Interviewer: The target is an MmcQ/YjbR family DNA-binding protein from Bacteroidota: MEEQYFNEIRKRFCSNATEIEEGKMMSFEAIKYKRKVFAFFTGNKKMVFKLGKEFNPDTQDFDINVFNPYVKRAPFNGWFEVPYSAKEYWPTLTEKSLSLLKSEM

The starting design is a 92-residue minibinder: NELIDEIENAAIMFIDIVKDGEDPEEAQYSLELMLKKLKEMIEEARKELDEEELEELRSVIENFLNKVKQIYEKKPDFFSEEMIEILKSLLQ

Computed backbone of the complex, before any changes:
């Protein structure tokens, strides 16, 4: 199940560092590093990652798109959503978004 | 405090979106909804927080508003009249 796999990833990251904790992003279950969210799980059963405005989803060979919670409105640039069908990339993207957040601090 | 963290993270997301936005007409609807949600989160938090936590919340809101002011000076067309009213109300 989508949420269970997200929870497994979150538990893994939280267990590896005290600075990584469970949190929330606008009511969605999230992962945070030093109080800042870098990834979360949406009601649409997808994970969302902060990967930055320079990240290009079109060059990836899996299903990843700019996060767009309001259909027919501007997307949330710098944040990207990945469905469960591409779950094999969820752990790697969680690490990538964590690394980006660390580099910005 | 989890309520304050959630508010601060929503504010960070708002800042990211407005800073990197390119089309004000497309962005305003989403930004208005985010601000309405942020205001609701702040109002609910005020009911739960003690005096020390309320001081922290005020500091978080003031920092957010300072960042928004800097963006507004460069991109005033991203901010609708409704967004400005919501922003003005956050410290009340």
């Amino acid at each position: 199940m989508e949420e269970q796999y997200f929870n497994e990833i979150r538990k893994r990251f939280c267990s590896n560092a005290t600075e990584i904790e469970e949190g929330k992003m606008m009511s969605f279950e999230a992962i945070k590093y030093k109080r800042k969210v870098f990834a979360f799980f949406t009601g649409n059963k997808k994970m969302v990652f902060k990967l930055g405005k320079e990240f290009n989803p079109d060059t990836q060979d899996f299903d990843i798109n700019v996060f767009n919670p309001y259909v027919k409105r501007a997307p949330f640039n710098g944040w990207f959503e990945v469905p469960y069908s591409a779950k094999e990339y969820w752990p790697t993207l969680t690490e990538k978004s964590l690394s980006l957040l660390k580099s910005e601090m | 405090n989890e309520l304050i963290d959630e508010i601060e993270n929503a504010a960070i997301m708002f800042i990211d979106i407005v800073k990197d936005g390119e089309d004000p007409e497309e962005a305003q609807y989403s930004l208005e909804l985010m601000l309405k949600k942020l205001k609701e989160m702040i109002e609910e938090a005020r009911k739960e927080l003690d005096e020390e936590e309320l001081e922290e919340l005020r500091s978080v809101i003031e920092n957010f508003l300072n960042k928004v002011k800097q963006i507004y000076e460069k991109k005033p067309d991203f901010f609708s009249e409704e967004m400005i009213e919501i922003l003005k109300s956050l410290l009340q």

Where do they meet?

Designer: The binder lays its first two helices across target strands and loops. The target offers a hydrophobic patch, including M25, M26, Y70, F76 and W79, bordered by positive residues such as K32, R35, K36, K53 and R73. Every structure and outcome here is computed, so all claims about binding are predictions.

Interviewer: Each mutant faces the incumbent, the best design so far. What happens with E2D and Y29K?

Designer: The mutant comes out about level in the prediction. In helix 1, D2 keeps the salt bridge to target K32 and sheds E2's close approach to the like-charged target E21. In helix 2, K29 gives up the tyrosine's contact with target R73, and binder E26 loses its backbone hydrogen bond to target A74. Gains and losses may cancel, or all may be minor. The starting design stays.

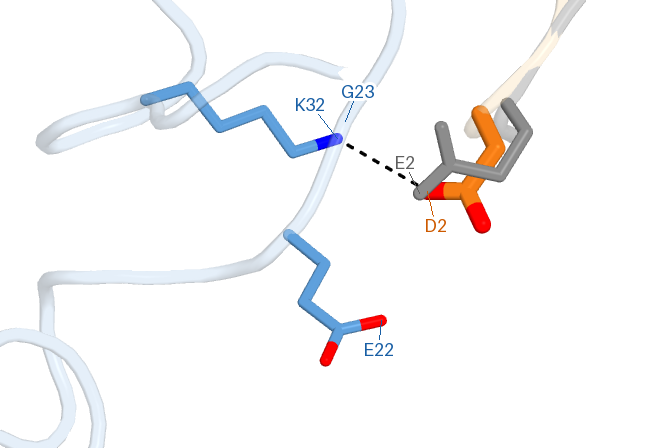
E2D near target E22, G23 and K32, with the old side chain gray, the new one orange and target residues blue. These views use one predicted model apiece and draw its polar contacts as dashes; a bond that most other predictions lack is treated as absent in the text.

Interviewer: What about M34F, in helix 2?

Designer: It is roughly a tie in the prediction. The ring rests against target M26 and F76, as the methionine does, so one large hydrophobic group seems to stand in for another. Binder M41 gains contact with target M26, while binder E26 loses its backbone bond to target A74. The incumbent is unchanged.

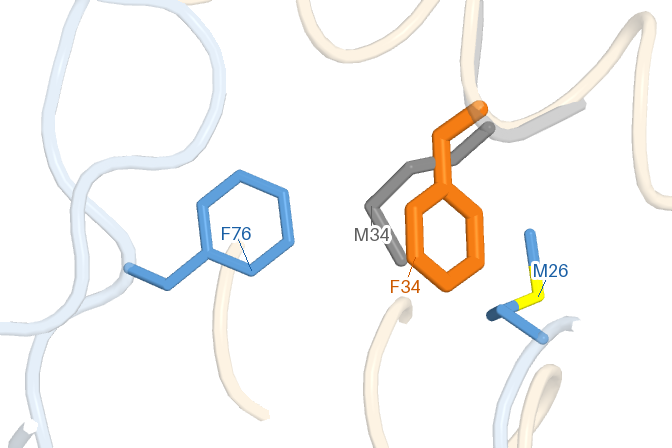
M34F beside target M26 and F76.

Interviewer: And N9I with E56D?

Designer: That mutant comes out far behind in the prediction, with no reliable placement on the target. In helix 1, N9 sits against target M25, K36 and V37 and hydrogen-bonds to the backbone of R35 and V37. An isoleucine side chain cannot make those bonds. In helix 3, E56 pairs with target R35, which a shorter aspartate may struggle to reach. Either swap could contribute.

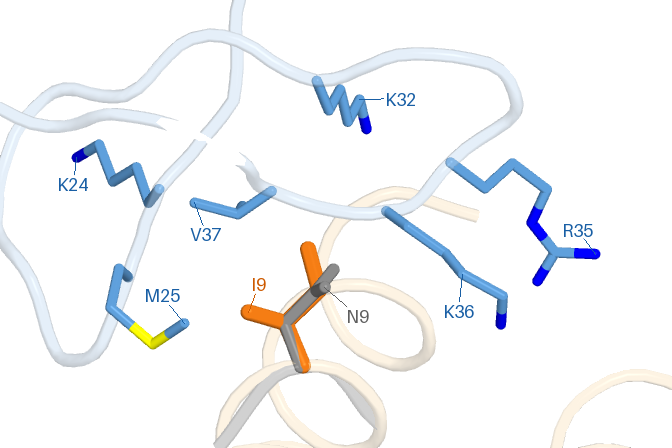
N9I laid onto the incumbent's pose, near target M25, R35, K36 and V37.

Interviewer: How does E55K fare?

Designer: The prediction has it about even. Neither side chain at this helix 3 position touches the target consistently, which probably explains why reversing the charge matters so little. It is not carried forward.

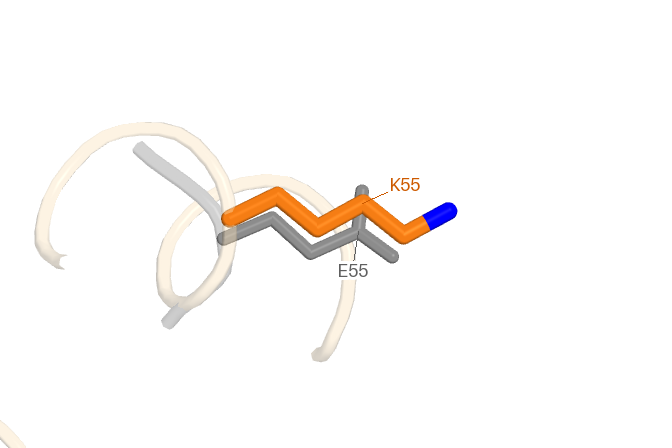
E55K, with no target residue close enough to be drawn.

Interviewer: What do E2Q and E6L do in helix 1?

Designer: They leave the mutant far behind in the prediction, and its docking becomes uncertain. Glutamine lacks the charge for E2's salt bridge to target K32. E6 lies along target K24 and hydrogen-bonds to the backbone of target S27; leucine offers bulk but no acceptor for that bond. Losing polar anchors is a plausible cause, though the swaps cannot be separated.

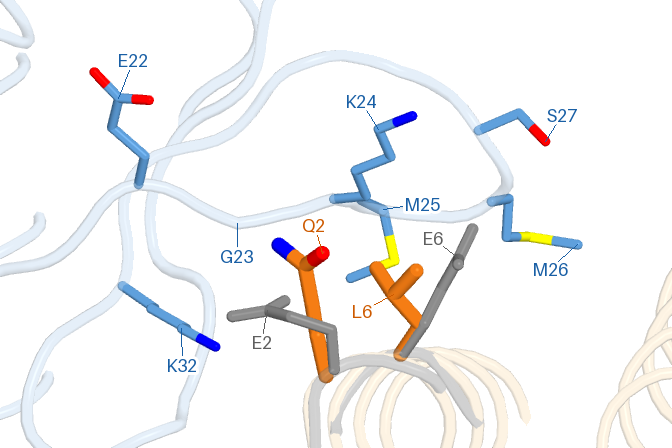
E2Q and E6L laid onto the incumbent's pose, near target K24, S27 and K32.

Interviewer: What about N9R?

Designer: This swap alone falls far behind in the prediction, with no dependable binding mode. Asparagine's small amide can both donate and accept hydrogen bonds, which suits the exposed backbone of target R35 and V37. Arginine is much longer and brings positive charge beside target K32, R35 and K36. I infer a poor match in both shape and charge.

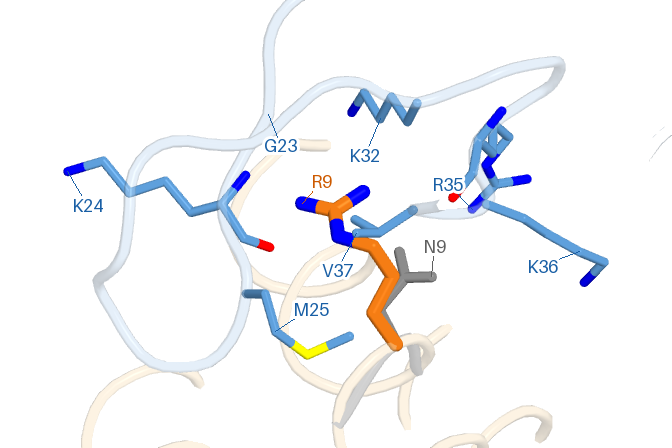
N9R laid onto the incumbent's pose, near target K32, R35, K36 and V37.

Interviewer: And A10L together with E26L?

Designer: The pair comes out far behind in the prediction, without a settled pose. A10, in helix 1, touches target M26, and leucine may crowd that spot. E26, in helix 2, meets target A74 and bonds to it backbone to backbone. Leucine could keep such a bond in principle, but it removes a negative charge near target R73. Which swap matters more is unresolved.

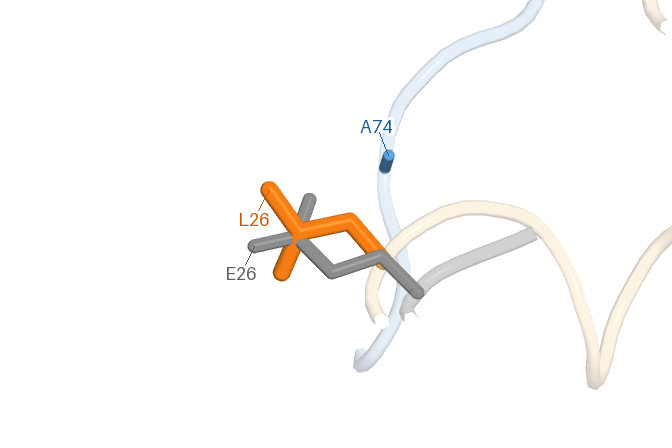
E26L beside target A74.

Interviewer: What comes of E2N with N9K?

Designer: The prediction puts it far behind and cannot place it with confidence. N2 has no charge to pair with target K32, and K9 replaces the backbone-binding amide with a long positive side chain. That resembles N9R, although the position 2 swap may share responsibility.

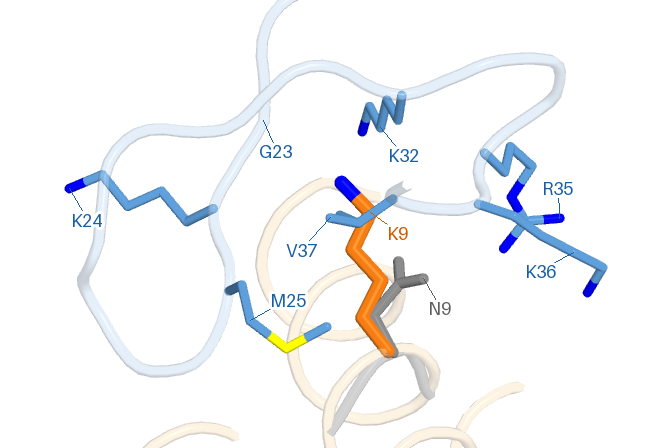
N9K laid onto the incumbent's pose, near target K32, R35, K36 and V37.

Interviewer: How about I17R and K37V?

Designer: Together they come out far behind in the prediction, and no convincing complex forms. I17, in helix 1, leans on target F76, so arginine puts a charge at a hydrophobic contact. K37, in helix 2, lies against target M26, presumably using its long carbon chain. Valine has less reach and is less comfortable in a helix. Both are possible causes.

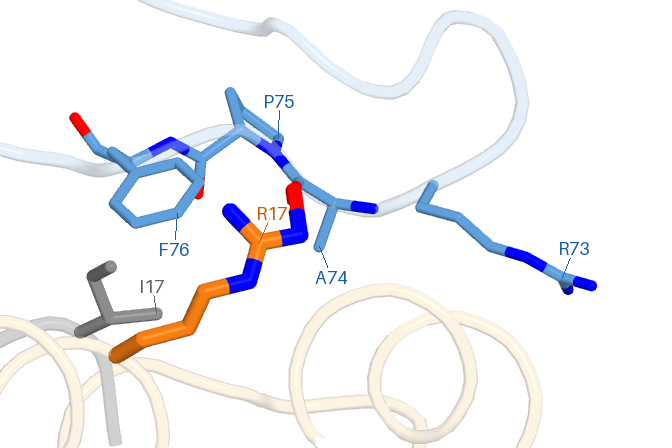
I17R near target R73, A74, P75 and F76.

Interviewer: What does M34S do?

Designer: It drops far behind in the prediction, leaving the binder's position uncertain. Methionine and phenylalanine both reach target M26 and F76, whereas serine is small and polar. Taken together, they suggest that position 34 needs hydrophobic bulk.

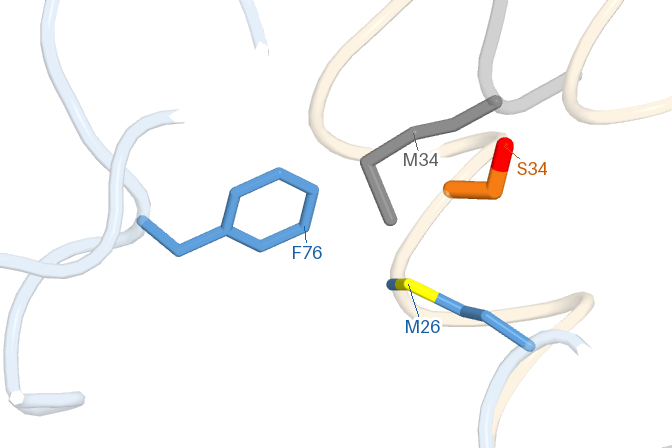
M34S beside target M26 and F76.

Interviewer: And N9E with E56R?

Designer: The mutant lands far behind in the prediction, with no trustworthy pose. Glutamate might seem suited to the target's positive surroundings, but it is longer than asparagine and cannot donate a hydrogen bond to the backbone. R56 also puts a like charge where E56 pairs with target R35, so the loss cannot be assigned to one swap.

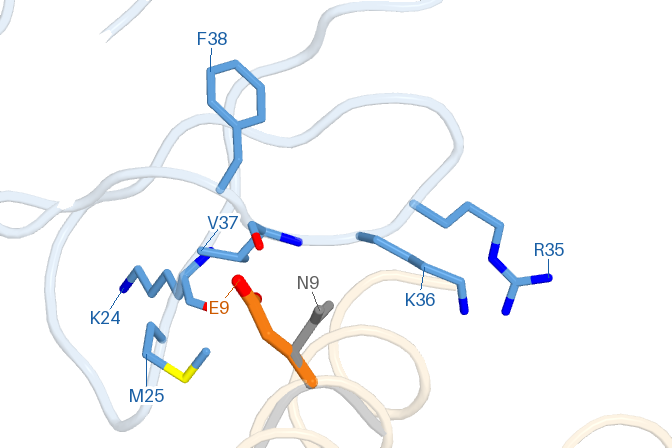
N9E laid onto the incumbent's pose, near target R35, K36 and V37.

Interviewer: What if E56R comes with N9V?

Designer: That too comes out far behind in the prediction, again without clear docking. Valine is close to asparagine in size but has no polar group for the backbone of target R35 and V37. The charge reversal at 56 still clouds the interpretation, and the starting design remains the incumbent.

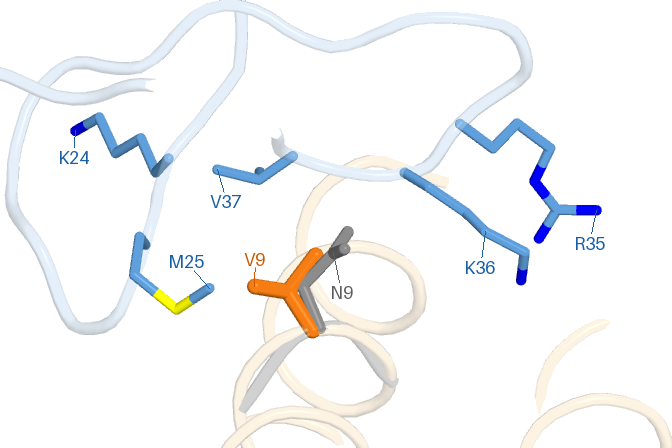
N9V laid onto the incumbent's pose, near target M25, R35, K36 and V37.

Interviewer: How do A27S and M34F fare together?

Designer: They come out ahead in the prediction, making this the new incumbent. F34 keeps the contacts with target M26 and F76, and binder M41 again reaches target M26. S27, in helix 2, only grazes target A74, like the alanine. Since M34F alone ties, the serine seems to matter, by itself or with the ring, but its contacts do not show why.

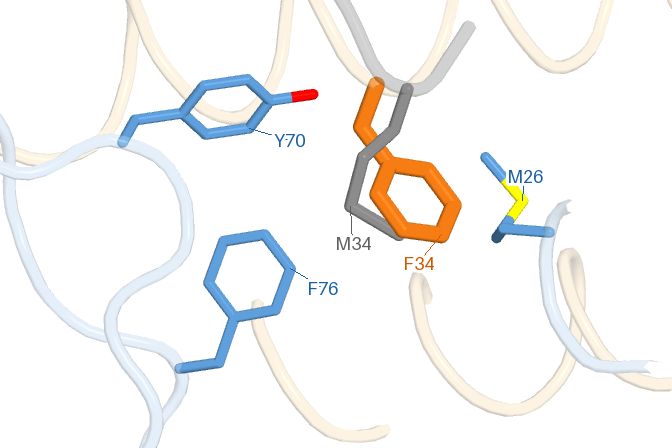
M34F near target M26, Y70 and F76.

Interviewer: What about M41I on that background?

Designer: It moves ahead in the prediction and is carried forward. Both side chains touch target M26 from helix 2. Isoleucine is branched and less flexible, so it may fit at a lower cost in lost motion. Binder D20 gains a salt bridge to target K53 but loses a backbone hydrogen bond to target N77. Binder I12 eases away from target K36, and binder E56 loses its bridge to target R35. These mixed changes do not clearly explain the gain.

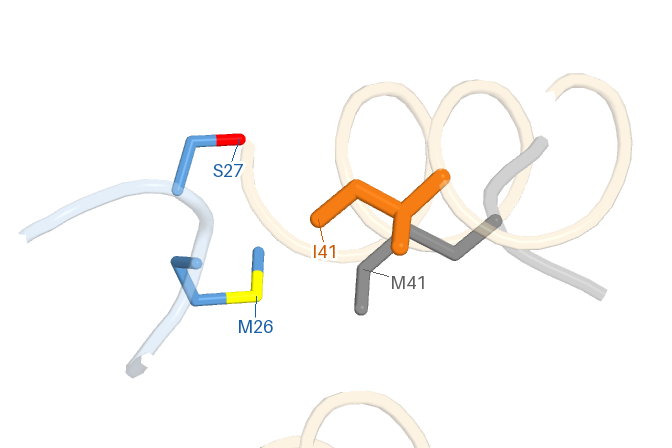
M41I beside target M26 and S27.

Interviewer: And I12E with I17A, both in helix 1?

Designer: This mutant comes out ahead in the prediction and takes over as incumbent. Where I12 only brushes target K36, E12 forms a salt bridge with it. A17 retains contact with target F76 and adds P75.

The smaller side chain may let that target loop settle closer: binder E26 now pairs with target R73, binder S27 meets target P75, and binder S30 hydrogen-bonds to the backbone of target K72. Meanwhile, binder M13 loses contact with target F40, and binder D16 its bridge to target K50. Neither swap is tested alone, so the credit belongs to the pair.

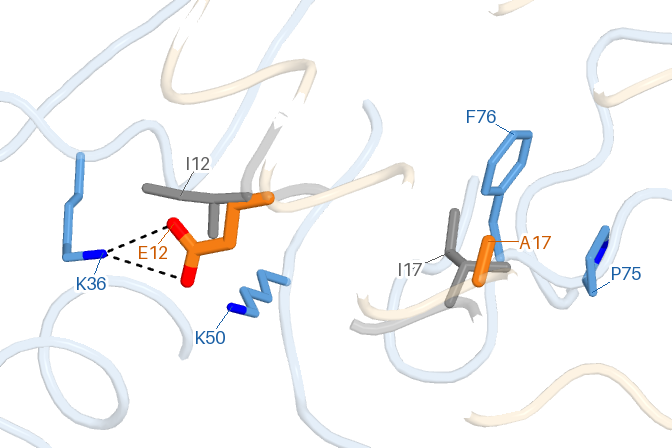
I17A and I12E, with target K36, K50, P75 and F76.

Interviewer: What happens with N9Q and E12F?

Designer: The mutant comes out far behind in the prediction, although it still docks. Q9 keeps contact with target K36 and V37 and the bond to V37's backbone, but loses the bond to R35's. One extra carbon may misplace the amide. F12 only skims target K36, giving up the salt bridge.

Binder D16 regains its bridge to target K50, but binder D5 no longer rests against target R35. Hydrogen bonds from binder S30 to target K72 and binder K37 to target S27 also disappear. Either swap could drive these losses, and neither is kept.

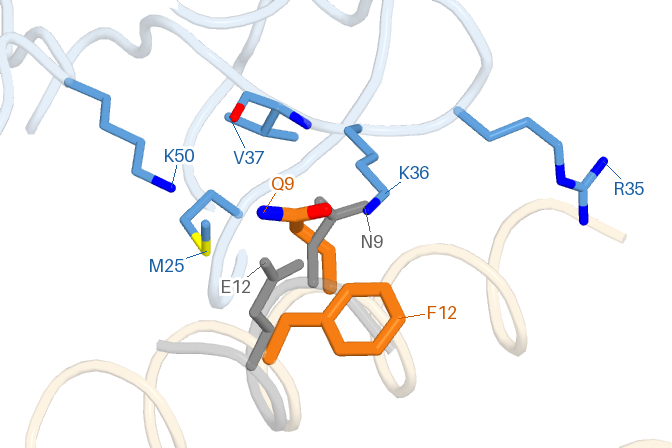
N9Q and E12F near target R35, K36, V37 and K50.

Interviewer: And M13K with S30L?

Designer: In the prediction it ends up far behind, with no credible placement. M13, in helix 1, nestles among target M25, F67, F76 and W79, where lysine would probably bury a charge. S30, in helix 2, fits against target Y70 and A74 and bonds to the backbone of K72. Leucine is bulkier and has no hydroxyl. Either change might disrupt the fit.

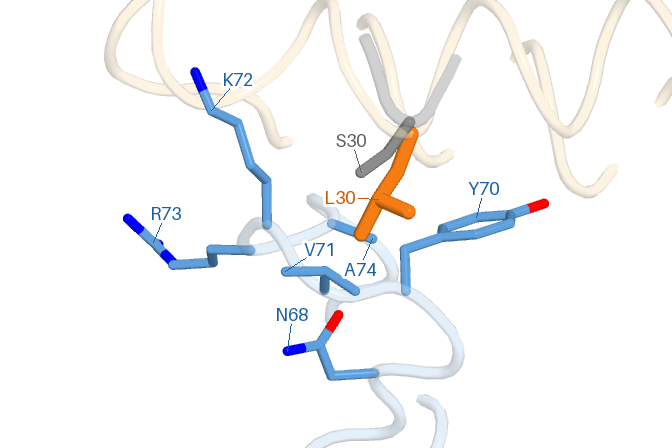
S30L laid onto the incumbent's pose, near target Y70, K72, R73 and A74.

Interviewer: Which design is best overall?

Designer: The one carrying I12E, I17A, A27S, M34F and M41I. It comes out far ahead of the start in the prediction, with a confidently modelled interface.

Its sequence is: NELIDEIENAAEMFIDAVKDGEDPEESQYSLELFLKKLKEIIEEARKELDEEELEELRSVIENFLNKVKQIYEKKPDFFSEEMIEILKSLLQ

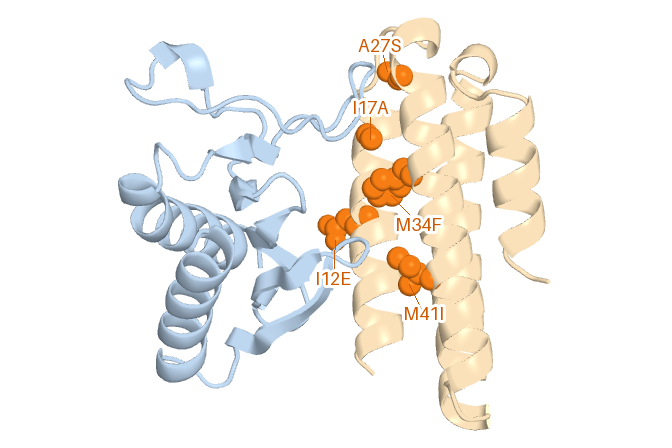
The final complex, with the target pale blue, the binder pale orange and side chains that differ from the start as orange spheres.

Interviewer: So what does this target want from a binder?

Designer: The predictions favor a hydrophobic center with well-placed polar anchors. Binder M13 sits in the target's aromatic cluster, while A10, F34, K37 and I41 surround target M26. The firmest lessons, from single swaps, are to keep a large hydrophobic side chain at 34 and to prefer isoleucine over methionine at 41. Asparagine is also favored at binder position 9, where it bonds to the target backbone. Every mutant replacing it falls far behind, though only arginine is tested alone.

With less certainty, the predictions favor small binder residues at 17, 27 and 30 against the target loop from Y70 to F76, and glutamate at 6 for the backbone of target S27. They also favor acidic binder residues at 2, 5, 8, 12, 20 and 26, facing target K32, R35, K36, K53 and R73. They argue against a small polar residue at 34 or a long positive one at 9 and, more tentatively, against positive charge at 13 or 17 and extra bulk at 10 or 30.